# Designing a nanobody against an archaeal CBS domain-containing protein

The target, a CBS domain-containing protein from Archaea: MRMDMFFSLLKKVRIREAMKSGVITVGLESTVHEVLKSLTENHVSGLVVVDEFGETWGVISSIDVIAALKDKSVEEINGLTAEDIMTPQAIEIGPEKTLEDAARVMAEKGIHRLVIGHPHEGRRVPVGIITATDIIRELKKEMS

The starting nanobody, numbered sequentially along its chain: EVQLVESGGGLVQAGGSLRLSCVASGIIDDNSKLAWYRQPPGNERDWVATIRVKRTIYADSVKGRFTVSRDNAKNTLYLQMNSLEPEDTATYYCWDNYNQIWGQGTLVTVSS

Computed backbone of the complex, before any changes:
């Protein structure tokens, strides 16, 4: 398979067509207990961390939680917030961009998921998440 | 269309300080979500800090040494870097999240 064929396929698919629509959010001040509750009750492996204005500040995956807690006592864990354990994410990408754009950002930043932020009144509101797995799934579909 | 121009990079001895500037051609204000990133030679671009309104967060590696500030009257974002280490050597970029744009970068070299 030639690499130019790979990127050609991804240029035709918009992020909004391949992303998981909707996000589960927690606030920057949310406790670890609230984060765990949100992950398990919503059956998701990732959350978007937002400020009081709805702007994205980071993401929390199940692996982020494990990494943050593995060396800590219960007392230390009770003092942590979503801000303390999140992967900070200052970069969002618009739903109008292509899967090629998303793949390039992921590769350049060494990250495996992006928050999809829709521009609205001087802010970007989180509307979805796209992962490296989503891109691979779409590529497999287009190659069929 | 907004453009971002970083400046203030250069060669500095370990333990020294530098202040970087990022000037926007358009208006930036308290609601602007702005960030600093850095790209060490031959490596990925790493997040340094994000500022919006009164909130600023920092990467663990720079916390306590770097300070972000903003002058809205000058449409400028600053990065004050203190106690510099050789590991801080990188090209530093500013990022405007709403407009989805990078500046051109400014090189900081920290010698031992």
């Amino acid at each position: 398979m030639r690499m130019d064929m790979f990127f050609s396929l991804l240029k035709k698919v918009r992020i909004r067509e391949a992303m998981k629509s909707g996000v589960i959010t927690v606030g920057l001040e949310s406790t670890v207990h609230e984060v765990l509750k949100s992950l398990t009750e919503n059956h998701v492996s990732g959350l978007v961390v937002v400020d009081e204005f709805g702007e994205t500040w980071g993401v929390i995956s199940s692996i982020d939680v494990i990494a943050a807690l593995k060396d800590k006592s219960v007392e230390e864990i009770n003092g942590l917030t979503a801000e303390d354990i999140m992967t900070p994410q200052a970069i969002e990408i618009g739903p109008e961009k292509t899967l090629e754009d998303a793949a390039r950002v992921m590769a350049e930043k060494g990250i495996h998921r992006l928050v999809i932020g829709h521009p609205h009144e001087g802010r970007r509101v989180p509307v979805g998440i796209i992962t490296a797995t989503d891109i691979i799934r779409e590529l497999k579909k287009e190659m069929s | 269309e907004v453009q971002l121009v970083e400046s203030g990079g250069g060669l500095v001895q370990a333990g020294g300080s530098l202040r970087l500037s990022c000037v926007a051609s358009g208006i930036i204000d308290d609601n602007s979500k702005l960030a600093w990133y850095r790209q060490p030679p031959g490596n990925e671009r790493d997040w340094v800090a994000t500022i919006r309104v009164k909130r600023t967060i920092y990467a663990d590696s720079v916390k306590g040494r770097f300070t972000v500030s903003r002058d809205n009257a000058k449409n400028t974002l600053y990065l004050q870097m203190n106690s510099l280490e050789p590991e801080d050597t990188a090209t530093y970029y500013c990022w405007d999240n709403y407009n989805q744009i990078w500046g051109q970068g400014t090189l900081v070299t920290v010698s031992s």

All structures and binding effects described here come from computer modelling, and none is an experimental observation.

## Variant 1

Tyr98Gln changes a binder CDR3 residue that lies against target Pro119, Gly122 and Arg123 and hydrogen-bonds through its backbone to Arg124. The mutation is predicted to impair binding. Glutamine only grazes target Gly122 and Arg124, and probably fails to hold this segment in the ring's absence.

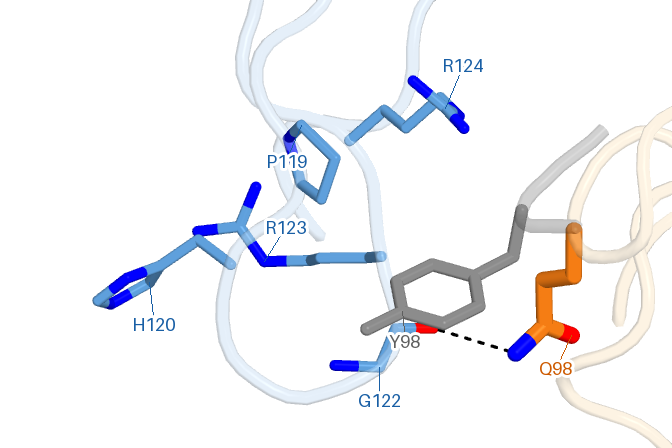
Tyr98Gln beside target Pro119 and Gly122 to Arg124, with the old side chain gray, the new one orange and target residues blue. Only one of the repeated predictions is pictured each time, with dashes for its possible hydrogen bonds; a bond that most other predictions lack is treated as absent in the text.

## Variant 2

Thr50Leu, Arg55Tyr and Ile57Gln alter the binder's CDR2, and Tyr98His its CDR3. The original CDR2 residues all touch target Trp57, and Arg55 also forms salt bridges with target Glu52 and Glu83. The combination is predicted to be severely damaging. No reliable complex emerges, so the cause cannot be traced to any one mutation.

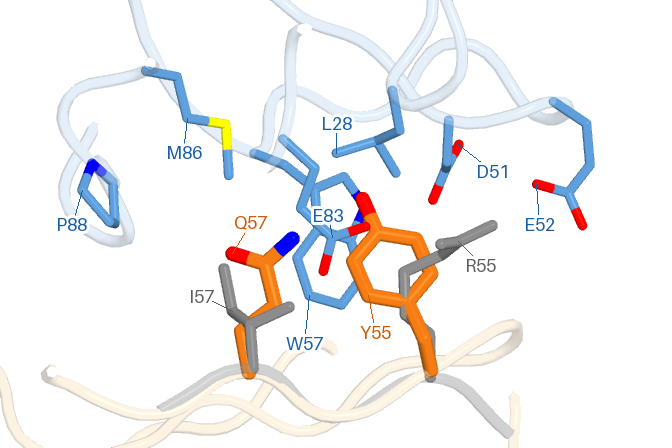
Arg55Tyr and Ile57Gln, overlaid on the incumbent's pose near target Glu52, Trp57 and Glu83.

## Variant 3

This variant combines Asp30Glu, Arg52Tyr, Ile57Arg and Asn99Asp. Binder Arg52 pairs with target Asp51 and Glu55, Ile57 rests on target Trp57 and Glu83, and the other two make no stable contact. Together they are predicted to diminish binding sharply.

Tyr52 packs in the same area without salt bridges, while Arg57 reaches target Met86. Binder Lys33, Tyr37 and Trp95 lose contacts with target Ala90, so the harm may extend beyond the missing charge pairs.

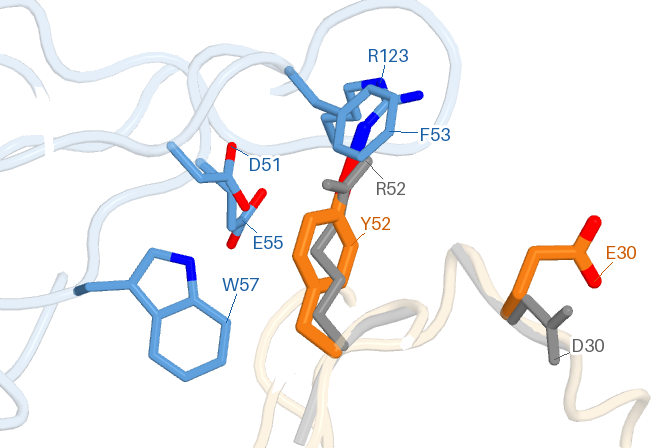
Arg52Tyr and Asp30Glu, with target Asp51, Phe53, Glu55 and Trp57.

## Variant 4

Arg52Lys and Arg55Tyr replace the binder arginines facing the target's acidic residues. Trp95Ser and Asn97Asp accompany them in CDR3, where Trp95 covers target Ala90 and Ile91 and Asn97 hydrogen-bonds to Glu92 and Arg124. The set is predicted to impair binding greatly. The complex cannot be modelled with confidence, perhaps because both loops are disturbed at once.

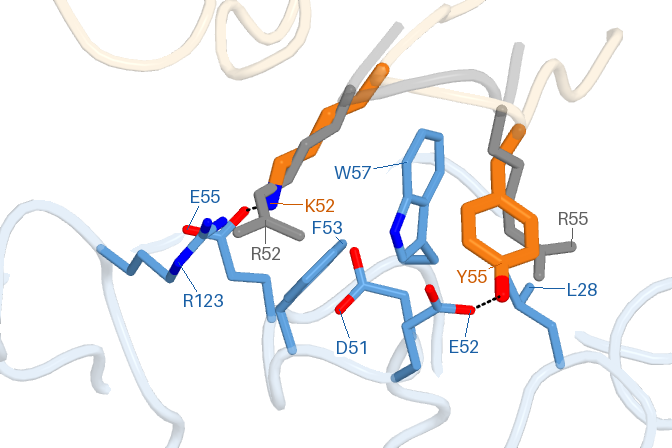
Arg52Lys and Arg55Tyr, with target Asp51, Glu52, Glu55 and Trp57.

## Variant 5

Tyr98Thr puts a short, branched side chain where the binder's ring meets target Pro119, Gly122 and Arg123. It is predicted to be damaging. Threonine merely brushes target Arg124 and loses the backbone hydrogen bond, suggesting that it, like glutamine, leaves this segment poorly held.

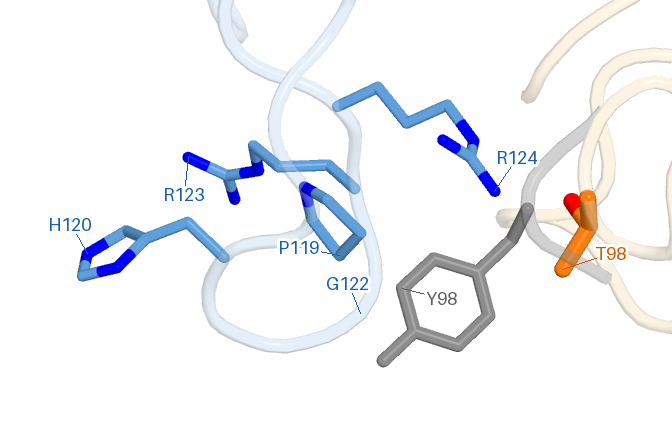
Tyr98Thr beside target Pro119, Gly122, Arg123 and Arg124.

## Variant 6

Arg52Gly and Ile57Thr shrink two binder residues that flank target Trp57, one also paired with target Asp51 and Glu55, the other touching Glu83. The pair is predicted to diminish binding.

Gly52 makes little contact, and Thr57 keeps only target Trp57. The nanobody shifts, gaining contacts around target Arg123 but losing some at Ala90 and Ile91. Trimming both side chains may leave too little support for the original pose.

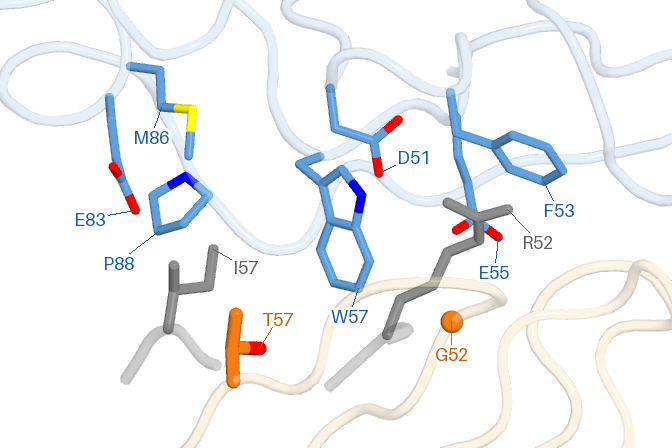
Arg52Gly and Ile57Thr, with target Asp51, Glu55, Trp57 and Glu83.

## Variant 7

Ile57Met exchanges the binder's branched residue on target Trp57 and Glu83 for a longer, flexible one. This is predicted to improve binding, and the variant becomes the incumbent. Methionine keeps those contacts and adds target Met86. The extra nonpolar packing plausibly outweighs the loss of the salt bridge from binder Arg55 to target Glu83.

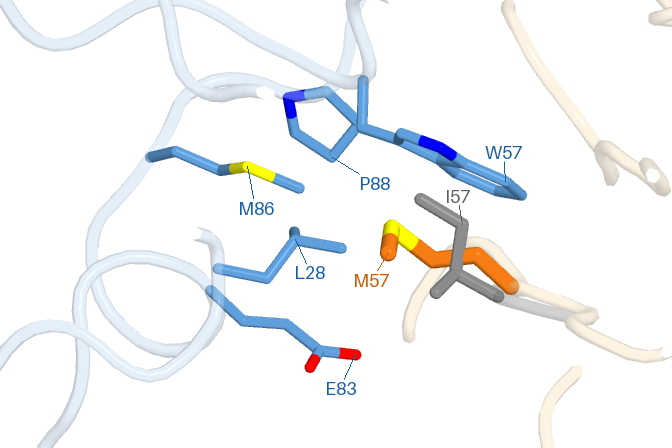
Ile57Met among target Trp57, Glu83, Met86 and Pro88.

## Variant 8

Val53Asp and Thr56Val both lie in the binder's CDR2, where Val53 leans on target Phe53 and Thr56 has no lasting contact. The pair is predicted to be advantageous, and both mutations join the incumbent. Asp53 hardly meets target Phe53, and Val56 makes no stable contact, so the interface does not explain the gain.

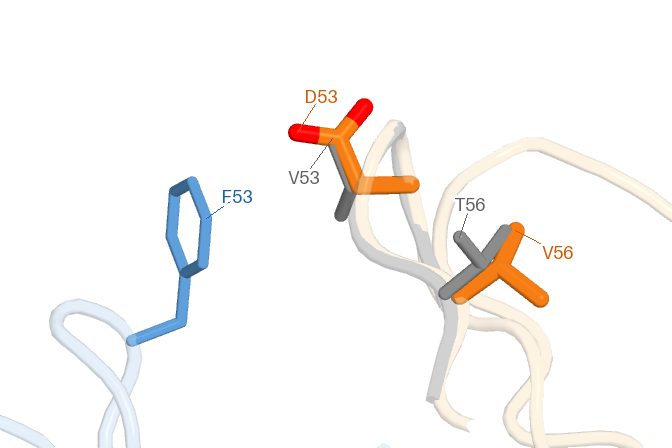
Val53Asp and Thr56Val, with target Phe53.

## Variant 9

Lys33Ser in CDR1 and Asn97Leu in CDR3 replace binder residues that share target Glu92, through a salt bridge and hydrogen bonds respectively. Lys33 also bonds to the target's Thr56 backbone, and Asn97 to Arg124. The variant is predicted to be highly damaging.

Ser33 scarcely reaches target Glu55, and Leu97 lies against Ala90. Stripping polar partners from target Glu92 is a likely cause, although the two effects cannot be separated.

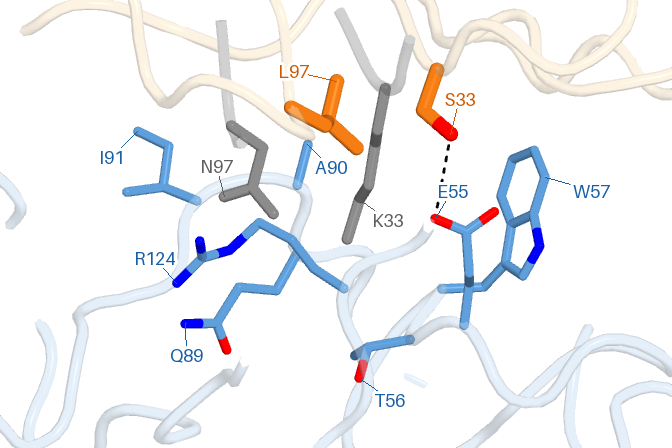
Lys33Ser and Asn97Leu, with target Glu55, Thr56, Ala90 and Arg124.

## Variant 10

Ala35Thr, Thr50Ile, Arg52Thr and Arg55Val all introduce beta-branched residues into the binder. Ala35 sits at the edge of target Ala90, the other three touch Trp57, and the arginines pair with target Glu55 and Glu52. These mutations are predicted to diminish binding substantially. No dependable pose is found, leaving lost charge pairing and crowding as possibilities only.

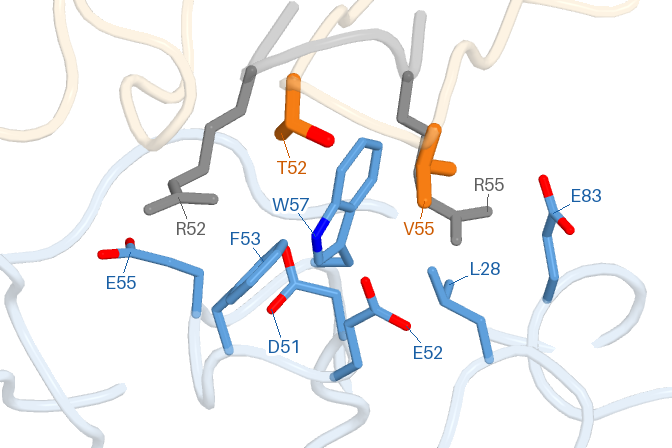
Arg55Val and Arg52Thr, with target Glu52, Phe53, Glu55 and Trp57.

## Variant 11

Thr50Phe enlarges the binder residue on target Trp57 and Ala90, while Arg52Lys retains a positive charge beside target Glu55. The two are predicted to impair binding.

Phe50 spreads onto target Pro88 and Gln89, and Lys52 pairs with Asp51 and Glu55 but leaves Phe53. Binder Arg55 loses its salt bridge to target Glu52, hinting that the new contacts come at a neighbor's expense.

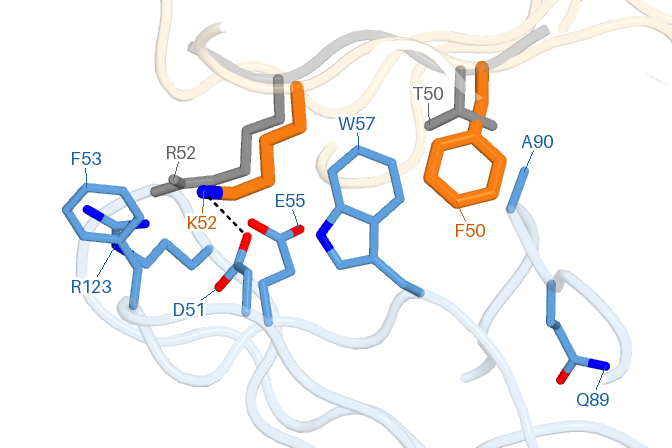
Arg52Lys and Thr50Phe, with target Asp51, Glu55, Trp57, Gln89 and Ala90.

## Variant 12

Asn31Arg, Arg52Ser, Lys54Asp and Met57Leu are introduced together. Binder Asn31 skims target Gly122, Arg52 pairs with Glu55 but lies near the like-charged Arg123, Lys54 has no stable contact, and Met57 touches target Trp57, Glu83 and Met86. The set is predicted to boost binding, and all four are carried forward.

Arg31 hydrogen-bonds to the target's Glu121 backbone and packs along Arg123. Ser52 keeps target Trp57, and Leu57 trades Met86 for Pro88. Binder Asp53 now pairs with target Arg123, though it also nears the acidic Asp51. A better fit around target Arg123 may contribute, but no mutation can be credited alone.

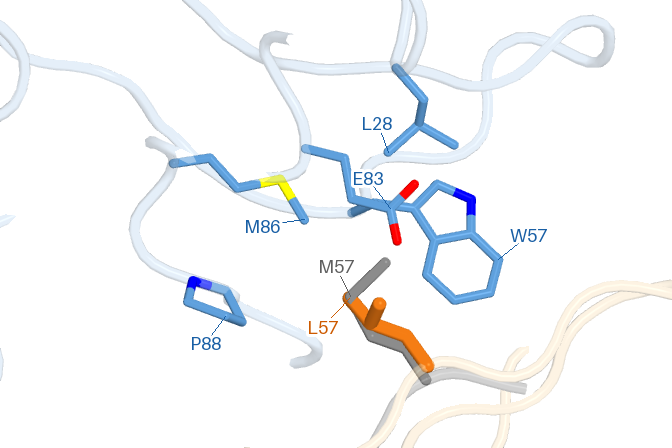
Met57Leu among target Trp57, Glu83, Met86 and Pro88.

## Variant 13

Arg31Glu reverses the binder's charge beside target Glu121 and Arg123, and Asn97Tyr enlarges the residue bonded to target Glu92 and Arg124. The pair is predicted to be very damaging.

Glu31 gains a salt bridge to target Arg123, and Tyr97 bonds to Thr56 and Glu92. However, the hydrogen bonds involving the backbone at target Glu92, Glu121 and Arg124 disappear, as does binder Lys33's salt bridge to Glu92. The bulky ring may disrupt this closely fitted network.

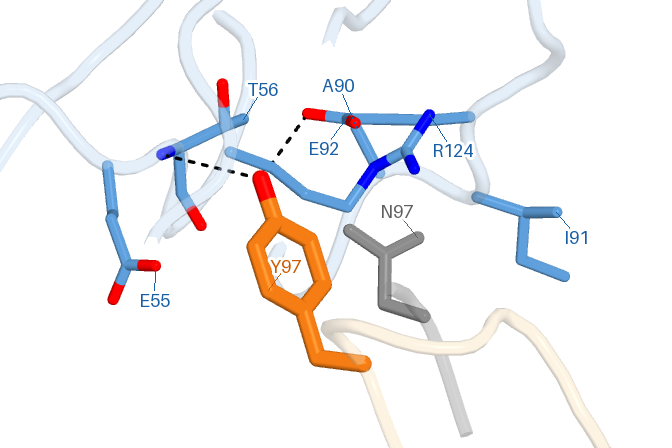
Asn97Tyr, with target Glu55, Thr56, Glu92 and Arg124.

## Variant 14

Arg31Asn and Ser52Arg restore two starting residues, alongside Asp53Leu and Gln100Asp. In the incumbent, binder Arg31 and Asp53 engage target Arg123, Ser52 touches Trp57, and Gln100 bonds to the Glu92 backbone and packs on Arg124. This combination is predicted to impair binding severely.

Asn31 loses contact, Leu53 keeps only target Phe53, and Arg52 regains Glu55. Asp100 turns to target Lys109. The new salt bridges apparently cannot make up for the contacts lost around target Glu92 and Glu121 to Arg124.

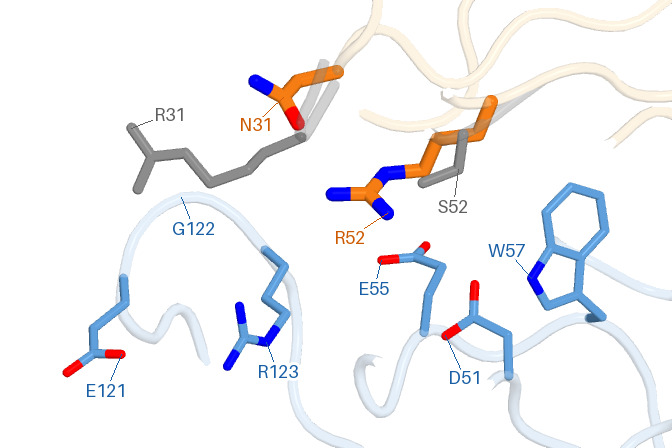
Ser52Arg and Arg31Asn, with target Glu55, Trp57, Glu121 and Arg123.

## Variant 15

Trp95Val shrinks the binder CDR3 residue resting on target Ile91. On its own, it is predicted to diminish binding drastically. Valine makes no stable contact, and binder Lys33, Tyr37 and Thr50 all stop packing on target Ala90. The tryptophan's bulk probably helps seat the surrounding interface as well as covering Ile91.

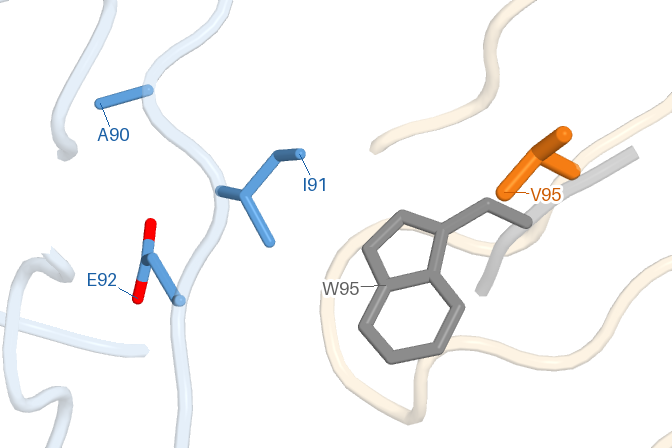
Trp95Val, with target Ala90, Ile91 and Glu92.

## Variant 16

Tyr98Asn places a small amide where the binder's ring contacts target Pro119, Gly122 and Arg123. The mutation is predicted to be tolerated, with little change, and the incumbent stays.

Asparagine preserves the backbone hydrogen bond to target Arg124 and adds one to the Gly122 backbone. These bonds may compensate for the lost packing. Glutamine and threonine made neither, although they were tried in the starting design.

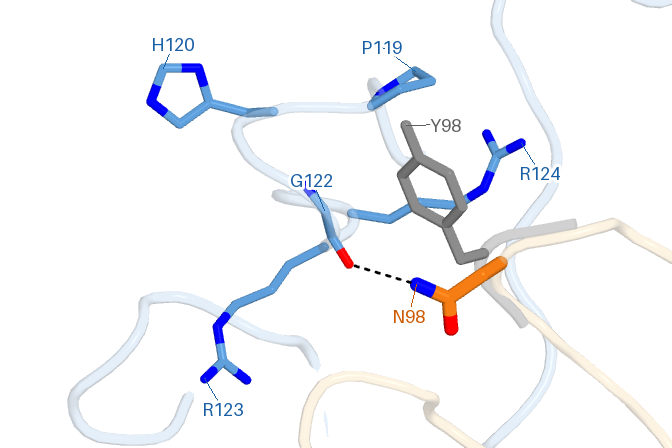
Tyr98Asn beside target Pro119, Gly122, Arg123 and Arg124.

## Variant 17

Asp53Gly removes the binder side chain near target Asp51, Phe53 and Arg123, while Tyr98Pro replaces the residue whose backbone bonds to target Arg124. The variant is predicted to be damaging.

Gly53 has no stable contact, and Pro98 only just touches target Arg124. Proline lacks a backbone NH and constrains the loop, which may explain the missing hydrogen bond, but glycine could share the blame.

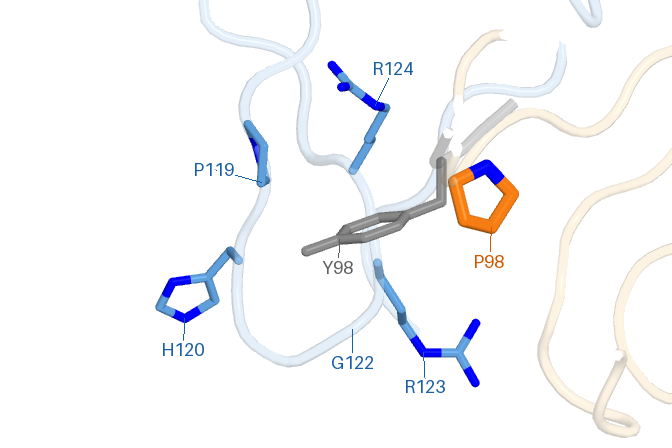
Tyr98Pro beside target Pro119, Gly122, Arg123 and Arg124.

## Variant 18

Asp53Leu, now alone, replaces the binder residue that touches target Phe53, pairs with Arg123 and lies near Asp51. It is predicted to leave binding essentially unchanged and is not adopted. Leucine keeps the Phe53 contact while shedding both the attraction and the repulsion, which may roughly cancel.

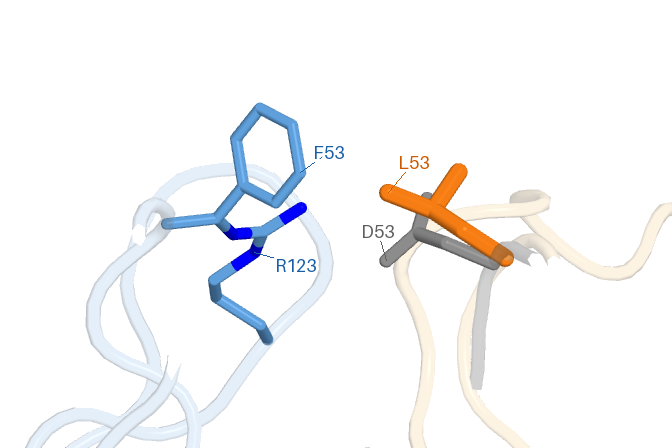
Asp53Leu, with target Phe53 and Arg123.

## The final design and what the target favors

The best design is variant 12: EVQLVESGGGLVQAGGSLRLSCVASGIIDDRSKLAWYRQPPGNERDWVATISDDRVLYADSVKGRFTVSRDNAKNTLYLQMNSLEPEDTATYYCWDNYNQIWGQGTLVTVSS

It carries Asn31Arg, Arg52Ser, Val53Asp, Lys54Asp, Thr56Val and Ile57Leu. Its complex is modelled with confidence, and it is predicted to bind far better than the starting nanobody.

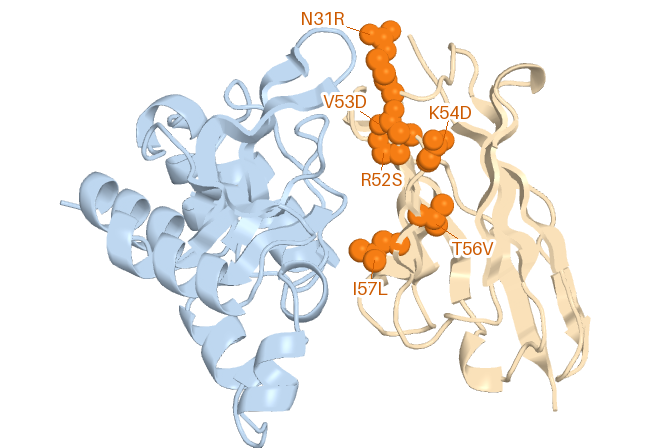
The whole final complex, with the target pale blue, the binder pale orange and side chains that differ from the start as orange spheres.

The predictions favor a large aromatic residue at binder position 95, over target Ile91, supported by framework Tyr37 and Trp102. Beside it, target Glu92 appears best served by the positive charge of binder Lys33 and the hydrogen-bonding amides of Asn97 and Gln100, though these were changed only in combinations.

Along target Glu121 to Arg124, the models favor a binder residue 98 that maintains its backbone hydrogen bond, either tyrosine or asparagine. Binder Arg31 extends contact here in the best design.

Around target Trp57, the favored arrangement is a small Thr50, a nonpolar methionine or leucine at binder position 57, and Arg55 facing target Glu29 and Glu52. Binder position 52 can be serine in the right company, and position 53 accepts aspartate or leucine.

The predictions argue against shrinking binder Trp95, placing glutamine or threonine at 98, or loosening the contacts at target Ala90 and Glu92. A new salt bridge is no assurance of better predicted binding when established packing and backbone hydrogen bonds are lost with it.